# Recognition of LolA by a helical minibinder

The target was the bacterial outer membrane lipoprotein carrier protein LolA.

Target sequence: MEMRKFAGMKLFALLIVPFLAQAQTHTDAKALLNDVYEHTLALETQHISFTNTIGAPSNGGMKERSSKGELFALGEQVRVKTDAFEFLSDGSKAYLIYPEDEEIETTASDEETSLSPADILKNYQSGYSYKMAGKAQENGKSIQYVALRPVASEEVKEILIGIDVKKLLLENYTQYGTNGVKTVFSVDSYETNVPLNEEMFNINAKEFEGFYRL

Starting binder: DDDEDRRFRWLLFFFIISFLISKLEAVDDKDFLAKNEEFRKALKKARDDDDDDDDDDDDEEEEELIKKLMRRKKKRTRRDLRLVVIAYMRR

Predicted complex (target, then binder):
């Protein structure tokens, strides 16, 4: 019988369960991704500096463009900053911010008259097959790759996830589209449990004063 | 059940970030922006140098069409971003 909250003597058993799960991660792609996910959830804060690269077929070759961004997480609060847009979630609502236009869009769902959000996400929520996809040594890091292939997607051919196995953190994420477009999210630096200014997750902060709310 | 939903949400989050960045970067291609600025300069120079005629009118209509197309693409991309964010938050 498992009660949700056991005081005192049952706490020891909870500590054993995470230890056993860690011992099972090296041979199973799903288990590895789950361990990365659980490790990331346990972090109080995250600060990721990243490079996003899009490559598209062009005249017999591949045309690539790169841009940089920052991701900040504090509990359930998340902010992503790029030159073109920002994403901000305060844990209950989410916003899209367009700094050049000084505009903010809320996520109020009064525009669900055409396509439901579920219809948009079906290409990202289909079942996946998971496979270990080789290892690499990159910049002094041991990277384990996991390949995800959607069961039924018309837009996604394959996803390749690179994991720093010593730190149990995401290193890169590559999406191969059926149209030949390749999108790469590359981690440039990953800081964990560093202090963050909570004001950065406040849509009503002074930095947004004067922005037009759509 | 809940574990699969949380793994799915984590994967969707990185999907959403990469998708949003890629979509916006494709619309705001620097090559397109630079080309439009050069086009504007050429049109402005042609207006200043020439007092004619049908070519200036055709070029002005073409420039306005290009601006309308870029605004339409920007609006569509922002709508897609909003819908993806709404779906993310409902998970």
């Amino acid at each position: 019988m498992e009660m949700r909250k056991f005081a005192g003597m049952k706490l020891f058993a909870l500590l054993i369960v995470p230890f056993l799960a860690q011992a099972q991660t090296h041979t199973d792609a799903k288990a590895l991704l789950n361990d990365v996910y659980e490790h990331t959830l346990a972090l109080e804060t995250q600060h990721i500096s990243f490079t996003n690269t899009i490559g598209a077929p062009s005249n017999g070759g591949m045309k690539e463009r790169s841009s940089k961004g920052e991701l900040f997480a504090l509990g359930e609060q998340v902010r992503v900053k790029t030159d073109a847009f920002e994403f901000l979630s305060d844990g209950s609502k989410a916003y899209l911010i367009y700094p050049e236009d000084e505009e903010i869009e809320t996520t109020a769902s009064d525009e669900e008259t055409s396509l439901s959000p579920a219809d948009i996400l079906k290409n990202y929520q289909s079942g996946y097959s998971y496979k270990m996809a080789g290892k690499a040594q990159e910049n002094g890091k041991s990277i384990q790759y996991v390949a995800l292939r959607p069961v039924a997607s018309e837009e996604v051919k394959e996803i390749l996830i690179g994991i720093d196995v010593k730190k149990l953190l995401l290193e890169n994420y590559t999406q191969y589209g059926t149209n030949g477009v390749k999108t790469v999210f590359s981690v440039d630096s990953y800081e964990t449990n560093v202090p963050l200014n909570e004001e950065m997750f406040n849509i009503n902060a002074k930095e947004f004063e004067g922005f037009y709310r759509l | 059940d809940d574990d699969e939903d949380r793994r799915f949400r984590w994967l969707l989050f990185f999907f959403i970030i990469s998708f949003l960045i890629s979509k916006l970067e494709a619309v705001d291609d620097k090559d397109f922006l630079a080309k439009n600025e050069e086009f504007r300069k050429a049109l402005k120079k042609a207006r200043d140098d020439d007092d004619d005629d049908d070519d200036d009118d055709d070029d002005e209509e073409e420039e306005e069409l290009i601006k309308k197309l870029m605004r339409r693409k920007k609006k569509r991309t922002r709508r897609d971003l909003r819908l993806v964010v709404i779906a993310y938050m409902r998970r």

All structures here were predicted, and every binding outcome was computed from their interfaces rather than measured.

## The outer ends of helices 1 and 4

The first variant combined R40->Q and M89->L. Binder R40, in helix 3, had no consistent partner, while M89, in helix 4, lay against target K93 and A94. Our model suggested that the pair enhanced recognition, and it became the parent sequence for subsequent mutations. Q40 stayed clear of the target, but L89 added target T107, A108 and S109 to methionine's contacts. Branched leucine may have fitted this patch better, although neither mutation was tested alone.

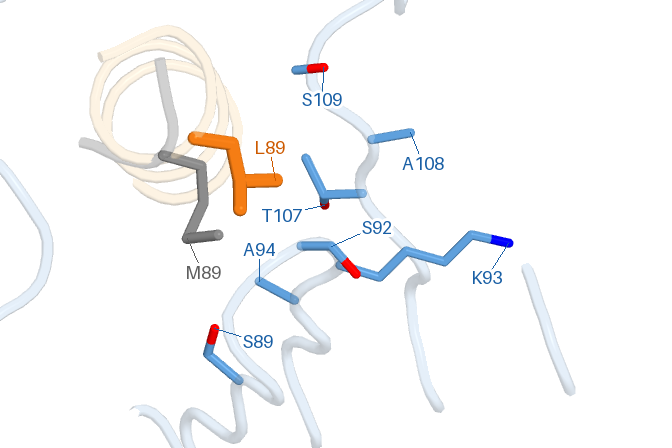
M89->L near target K93, A94 and T107, with the old side chain gray, the new one orange and target residues blue. In every panel, a dashed line is a polar contact in that particular model; only those that persist from model to model count as bonds in the text.

Next came R7->A and R91->I. In helix 1, R7 rested on target N34 and Y37; the terminal R91 made no lasting contact. Against the parent sequence, the pair was predicted to leave a poorer binder. A7 offered only a backbone hydrogen bond to target N34, and I91 found no partner. Alanine probably covered too little of the surface that arginine's long chain had reached.

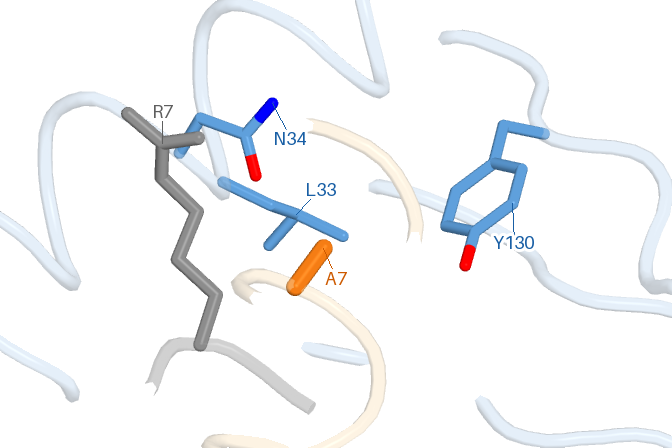
R7->A near target L33, N34 and Y130, with the old binder laid onto the new pose.

F14->L and F32->M replaced a helix 1 ring with no consistent partner and a helix 2 ring lying on target I54, A56 and K63. In this variant, the binder's modelled hold was weaker. The pose shifted, with L14 reaching target L71 and M32 retaining only K63. Losing the broad aromatic face at 32 plausibly outweighed the new contact.

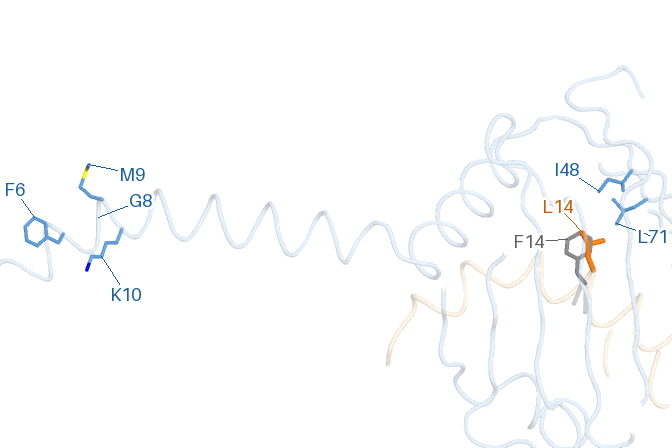
F14->L near target M9, I48 and L71.

## Helix 4 and the polar contacts of the interface

E25->R reversed the charge of a helix 1 residue hydrogen-bonded to target S67, and R82->P replaced a helix 4 arginine salt-bridged to target E105. Set beside the parent sequence, the variant was predicted to bind far more weakly. No reliable pose emerged. Proline can neither form that bridge nor donate a helical backbone hydrogen bond, though the charge reversal may also have mattered.

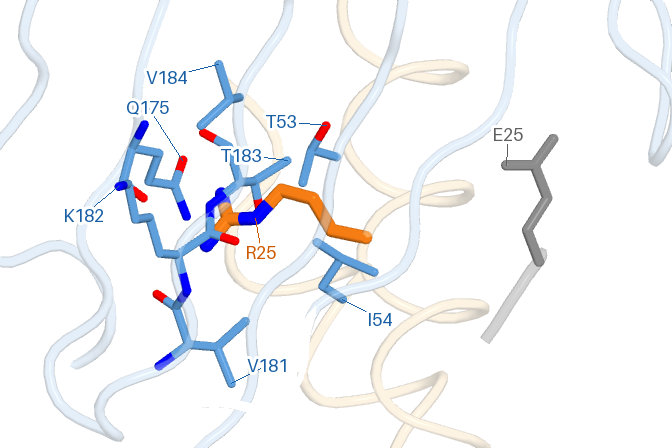
E25->R near target I54, Q175 and T183, with the variant laid onto the earlier design's pose.

R78->K and Y88->L both altered helix 4. R78 touched target Y98 and formed salt bridges with D101 and E103, while binder Y88 leaned on target F87. When these were applied, predicted binding fell sharply. The model could not place the binder confidently, leaving open whether the shorter cation or the missing aromatic ring was responsible.

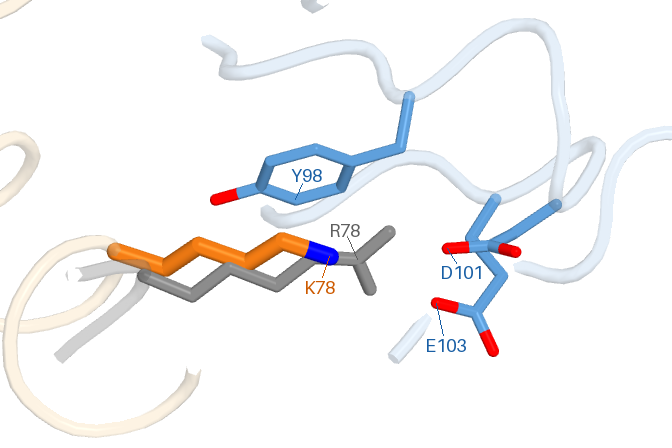
R78->K near target Y98, D101 and E103.

R78->K was then paired with W10->F, at a helix 1 tryptophan resting on target Y37; R78 again started beside target Y98, D101 and E103. What this pair did to computed binding was strengthen it, giving a new parent sequence. In a shifted pose, F10 kept target Y37 and K78 kept Y98 without the salt bridges. Binder F8 gained target Y128 and L148, so the smaller ring may have let helix 1 settle differently. Lysine's acceptance here cast suspicion on Y88->L in the preceding variant.

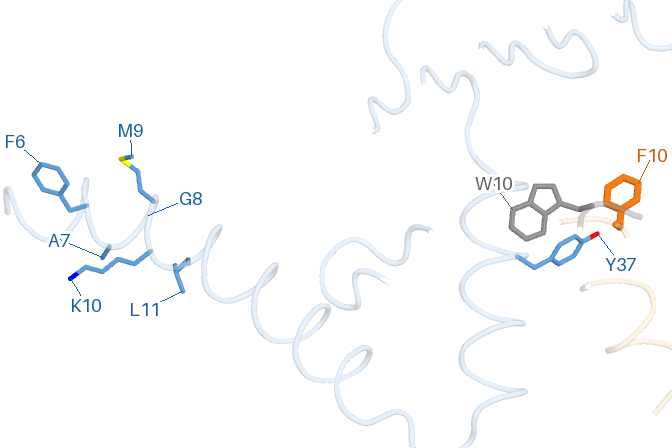
W10->F near target K10, L11 and Y37.

The next variant carried D1->I, A26->W and R82->M. The terminal D1 grazed target K30, and A26, in helix 1, grazed target I54 and R65. R82 now bridged to target E105 and E111 and hydrogen-bonded to T107. Our model suggested that these mutations severely hindered recognition. No dependable pose was found. Methionine lacks the charge to pair with those glutamates, and the bulky tryptophan may have added crowding.

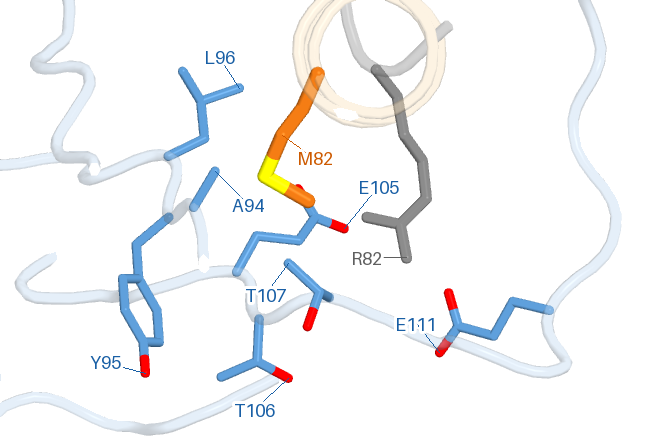
R82->M near target E105, T107 and E111.

D29->Y replaced a loop aspartate salt-bridged to target R65, and R82->K altered the partner of target E105, T107 and E111. Against the parent sequence, the pair was predicted to leave a much poorer binder. Its placement was uncertain. Lysine kept the charge but perhaps lacked arginine's reach and spread of hydrogen-bond donors; removing the bridge at 29 was an equally possible cause.

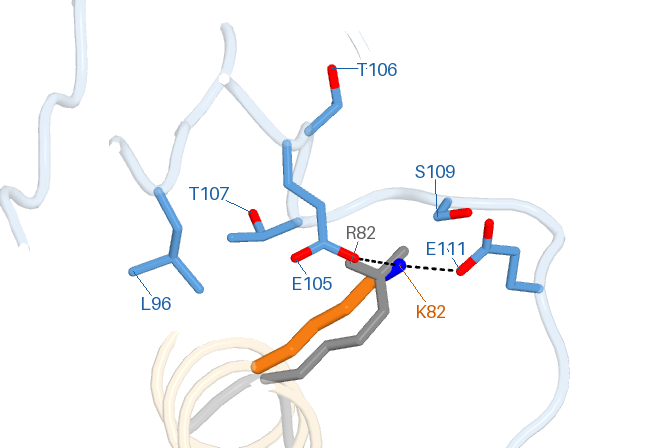
R82->K near target E105, T107 and E111.

L81->R and R90->Y changed helix 4 again. L81 sat against target L96, and R90 hydrogen-bonded to the backbone of target S109 and E111. In this variant, the predicted hold was far weaker. No credible pose remained. Arginine at 81 presumably brought charge to a nonpolar contact, while tyrosine at 90 could hardly reproduce arginine's bonding to the target loop.

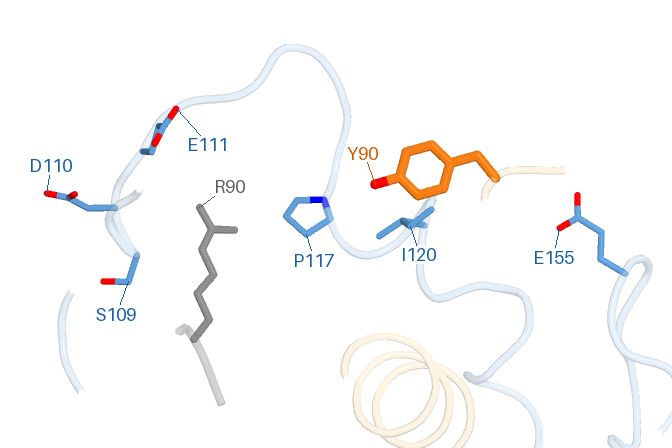
R90->Y near target S109, E111 and P117, with the variant laid onto the earlier design's pose.

E4->Q neutralized a helix 1 glutamate salt-bridged to target K30, while R82->H replaced the arginine held by target E105, T107 and E111. Compared with the parent sequence, the variant was expected to bind far less tightly. Again the pose was unresolved. Histidine is short and mostly uncharged. Every replacement of R82 had now accompanied such a collapse, suggesting a need for arginine, although none was made alone.

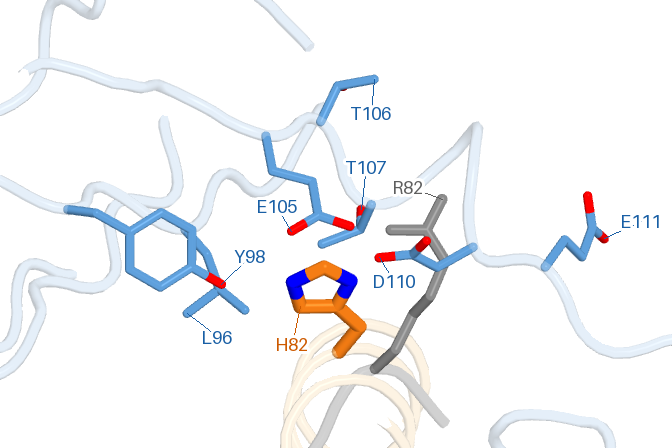
R82->H near target E105, T107 and E111.

## The middle of helix 1

I17->F and S18->F enlarged adjacent residues. I17 touched target F87, while S18 touched target F50 and hydrogen-bonded to N52. With both applied, predicted binding went up, and the variant became the parent sequence. F17 lay against target F85 and F87, and F18 against target F50, V80 and F185. The rings apparently filled nonpolar space among the target's strands, together repaying the loss of serine's hydroxyl.

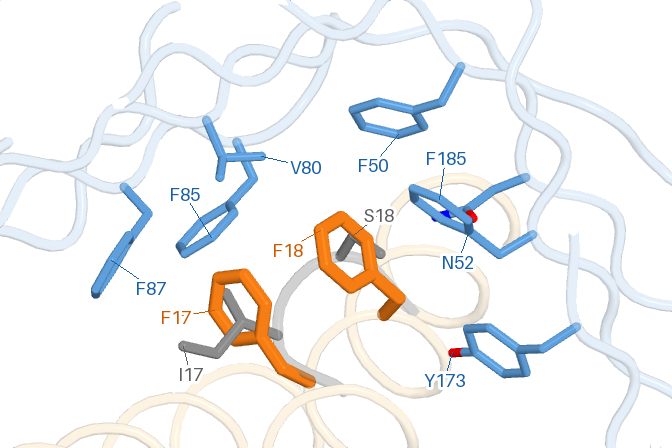
S18->F and I17->F near target F50, V80, F85, F87 and F185.

F19->D, S22->A and N36->T followed. F19 rested on target T183, S22 hydrogen-bonded to target N52 and touched I54, and the loop residue N36 brushed target A56 and P57. Their modelled effect on binding was to strengthen it, and all three were carried forward. D19 hydrogen-bonded to target T183, A22 made only light contacts, and T36 settled on target A56. Binder E25 also gained target T82 and D83. Aspartate may have suited the threonine hydroxyl better than a ring did, and alanine favors helices, but their contributions could not be separated.

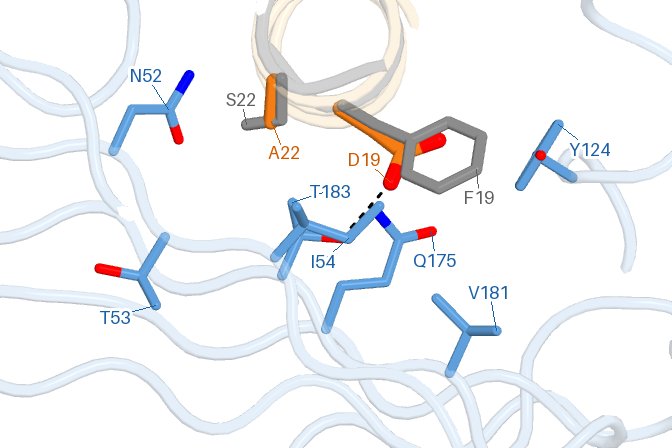
F19->D and S22->A near target N52, I54 and T183.

## The end of helix 1 and the flanking contacts

E25->A was combined with K35->D. E25 now nestled among target S67, T82, D83 and A84, hydrogen-bonding to T82 and the backbone of D83 and A84, despite D83's like charge. The backbone of K35, in helix 2, bonded to target S58. Our model suggested that the pair hindered recognition. D35 kept its backbone bond and gained a salt bridge to target K63, but A25 only skimmed the surface. The new bridge apparently could not replace glutamate's hydrogen bonds.

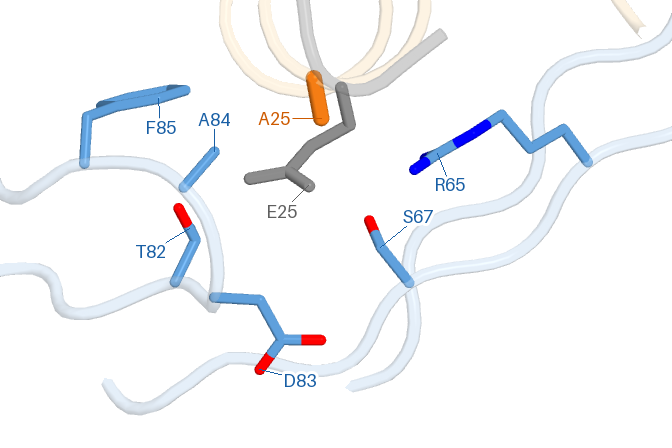
E25->A near target S67, T82, D83 and A84.

Another variant carried E37->R, V85->F and A87->V. In helix 3, E37 touched target P57 and S58 and hydrogen-bonded to the backbone of N59 and G60. In helix 4, V85 met target F87 and L96, and A87 met target P117 and L121. Against the parent sequence, these were predicted to leave a much poorer binder. The pose moved, and R37 lost the bonds to target N59 and G60. Binder F85 exchanged target L96 for V78 and S89, while V87 kept alanine's partners. Arginine cannot accept backbone hydrogen bonds as glutamate does, and the added bulk may have displaced helix 4.

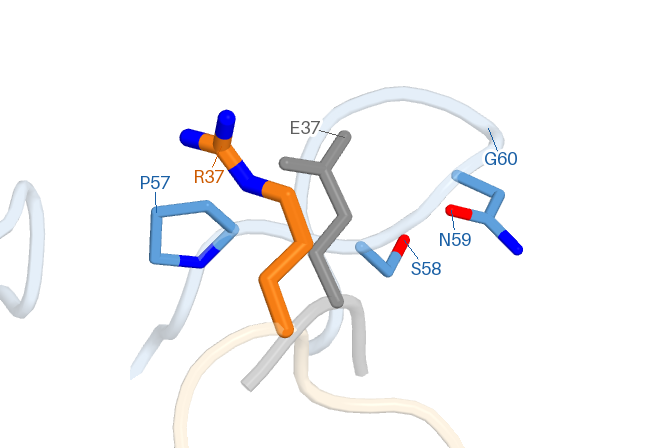
E37->R near target P57, S58, N59 and G60.

F8->I removed a helix 1 ring lying on target Y128 and Y130, and E25->A removed the carboxylate bonded to target T82, D83 and A84. In this variant, the computed hold was weaker. I8 traded target Y128 for K30 and L33, and A25 kept only a backbone bond to target R65. Lost aromatic packing and lost hydrogen bonds could both have contributed.

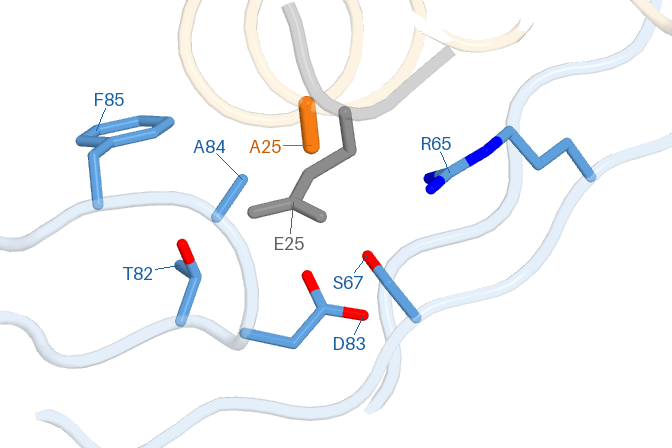
E25->A near target R65, T82, D83 and A84.

E25->F, Q40->H and A87->F came together. E25 engaged target T82 through A84, Q40 grazed target N59, and A87 fitted against target P117 and L121. Relative to the parent sequence, the variant was predicted to bind far more weakly. In a displaced pose, F25 touched target S67 and F85 but offered no side-chain hydrogen bonds, and H40 had no stable partner. Binder F87 lost target L121, suggesting limited room there.

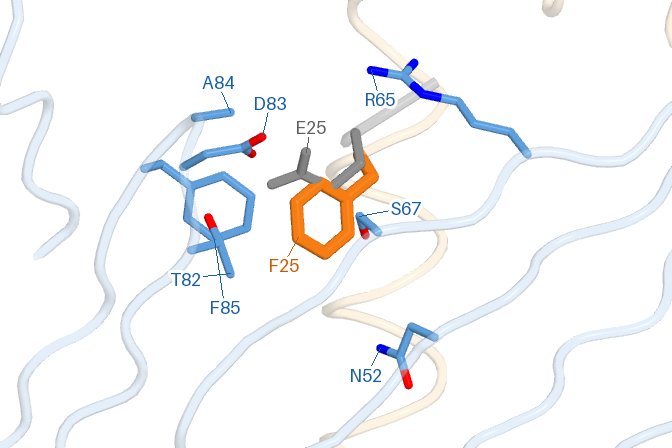
E25->F near target S67, T82 and F85.

R7->A was next paired with E25->A. R7 now lay on target Y37 and bridged to target E38, while E25 bonded to target T82, D83 and A84. When both were applied, modelled binding went down. A7 touched target N34 and Y37 without the bridge, and A25 retained just its backbone bond to target R65. Helix 1 had probably lost polar anchoring at both ends.

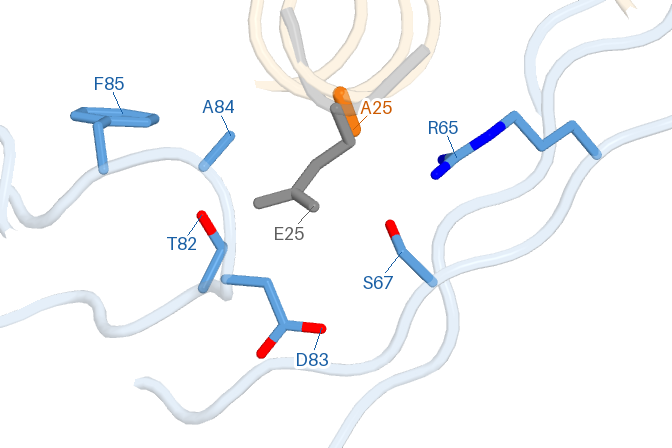
E25->A near target R65, S67, T82 and D83.

E25->A, at the same contact with target T82 through A84, was also combined with E38->D, at a helix 3 residue with no regular partner. What the pair did to predicted binding was weaken it. D38 merely brushed target N179 and V181, and A25 again kept only the backbone bond. With so conservative a companion mutation, this was the clearest indication that the glutamate at 25 mattered.

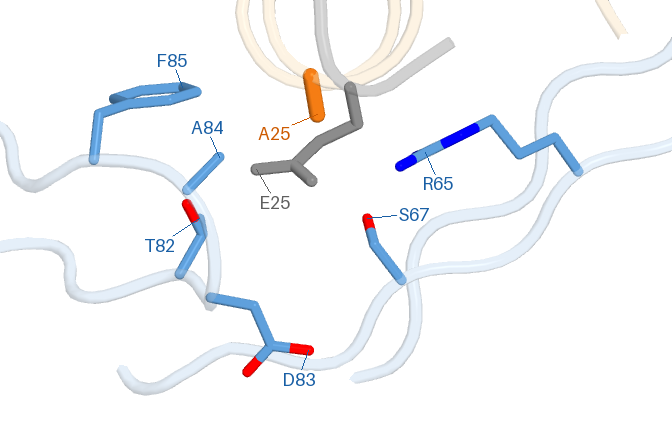
E25->A near target T82, D83, A84 and F85.

## The interface as a whole

The best design carried W10->F, I17->F, S18->F, F19->D, S22->A, N36->T, R40->Q, R78->K and M89->L. It was predicted to bind far better than the starting binder, with a confidently modelled interface.

Final binder: DDDEDRRFRFLLFFFIFFDLIAKLEAVDDKDFLAKTEEFQKALKKARDDDDDDDDDDDDEEEEELIKKLMRRKKKRTKRDLRLVVIAYLRR

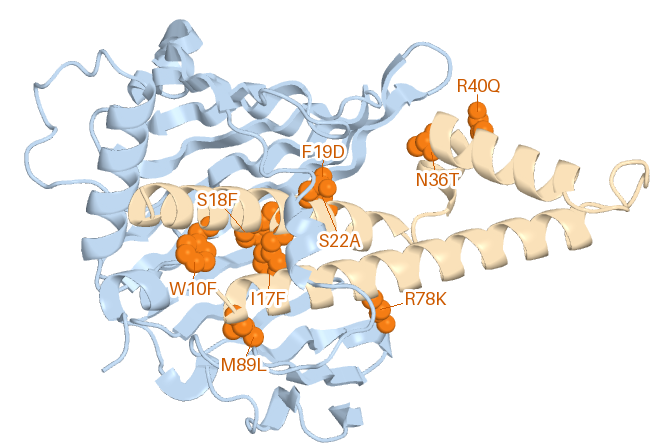
The whole final complex, with the target pale blue, the binder pale orange and side chains that differ from the start as orange spheres.

The predictions favored an aromatic helix 1, with binder F17 and F18 against target F50, V80, F85, F87 and F185, and binder F8 against the target's tyrosines. Phenylalanine also suited binder positions 10 and 32. Along helix 4, they favored compact nonpolar residues at 81, 85, 87 and 89, and retention of Y88.

Around this core, the preferred polar groups were binder E25 and E37 as hydrogen-bond acceptors for the target backbone, D19 beside target T183, and R7 beside target E38. Binder R82 served target E105 and E111, R90 bonded to the target's S109 loop, and lysine sufficed at 78. Since mutations always came in groups, these assignments remained inferences. The predictions argued against replacing E25 or R82, reversing the charge at 37, putting charge at 81, or adding bulk at 85 and 87.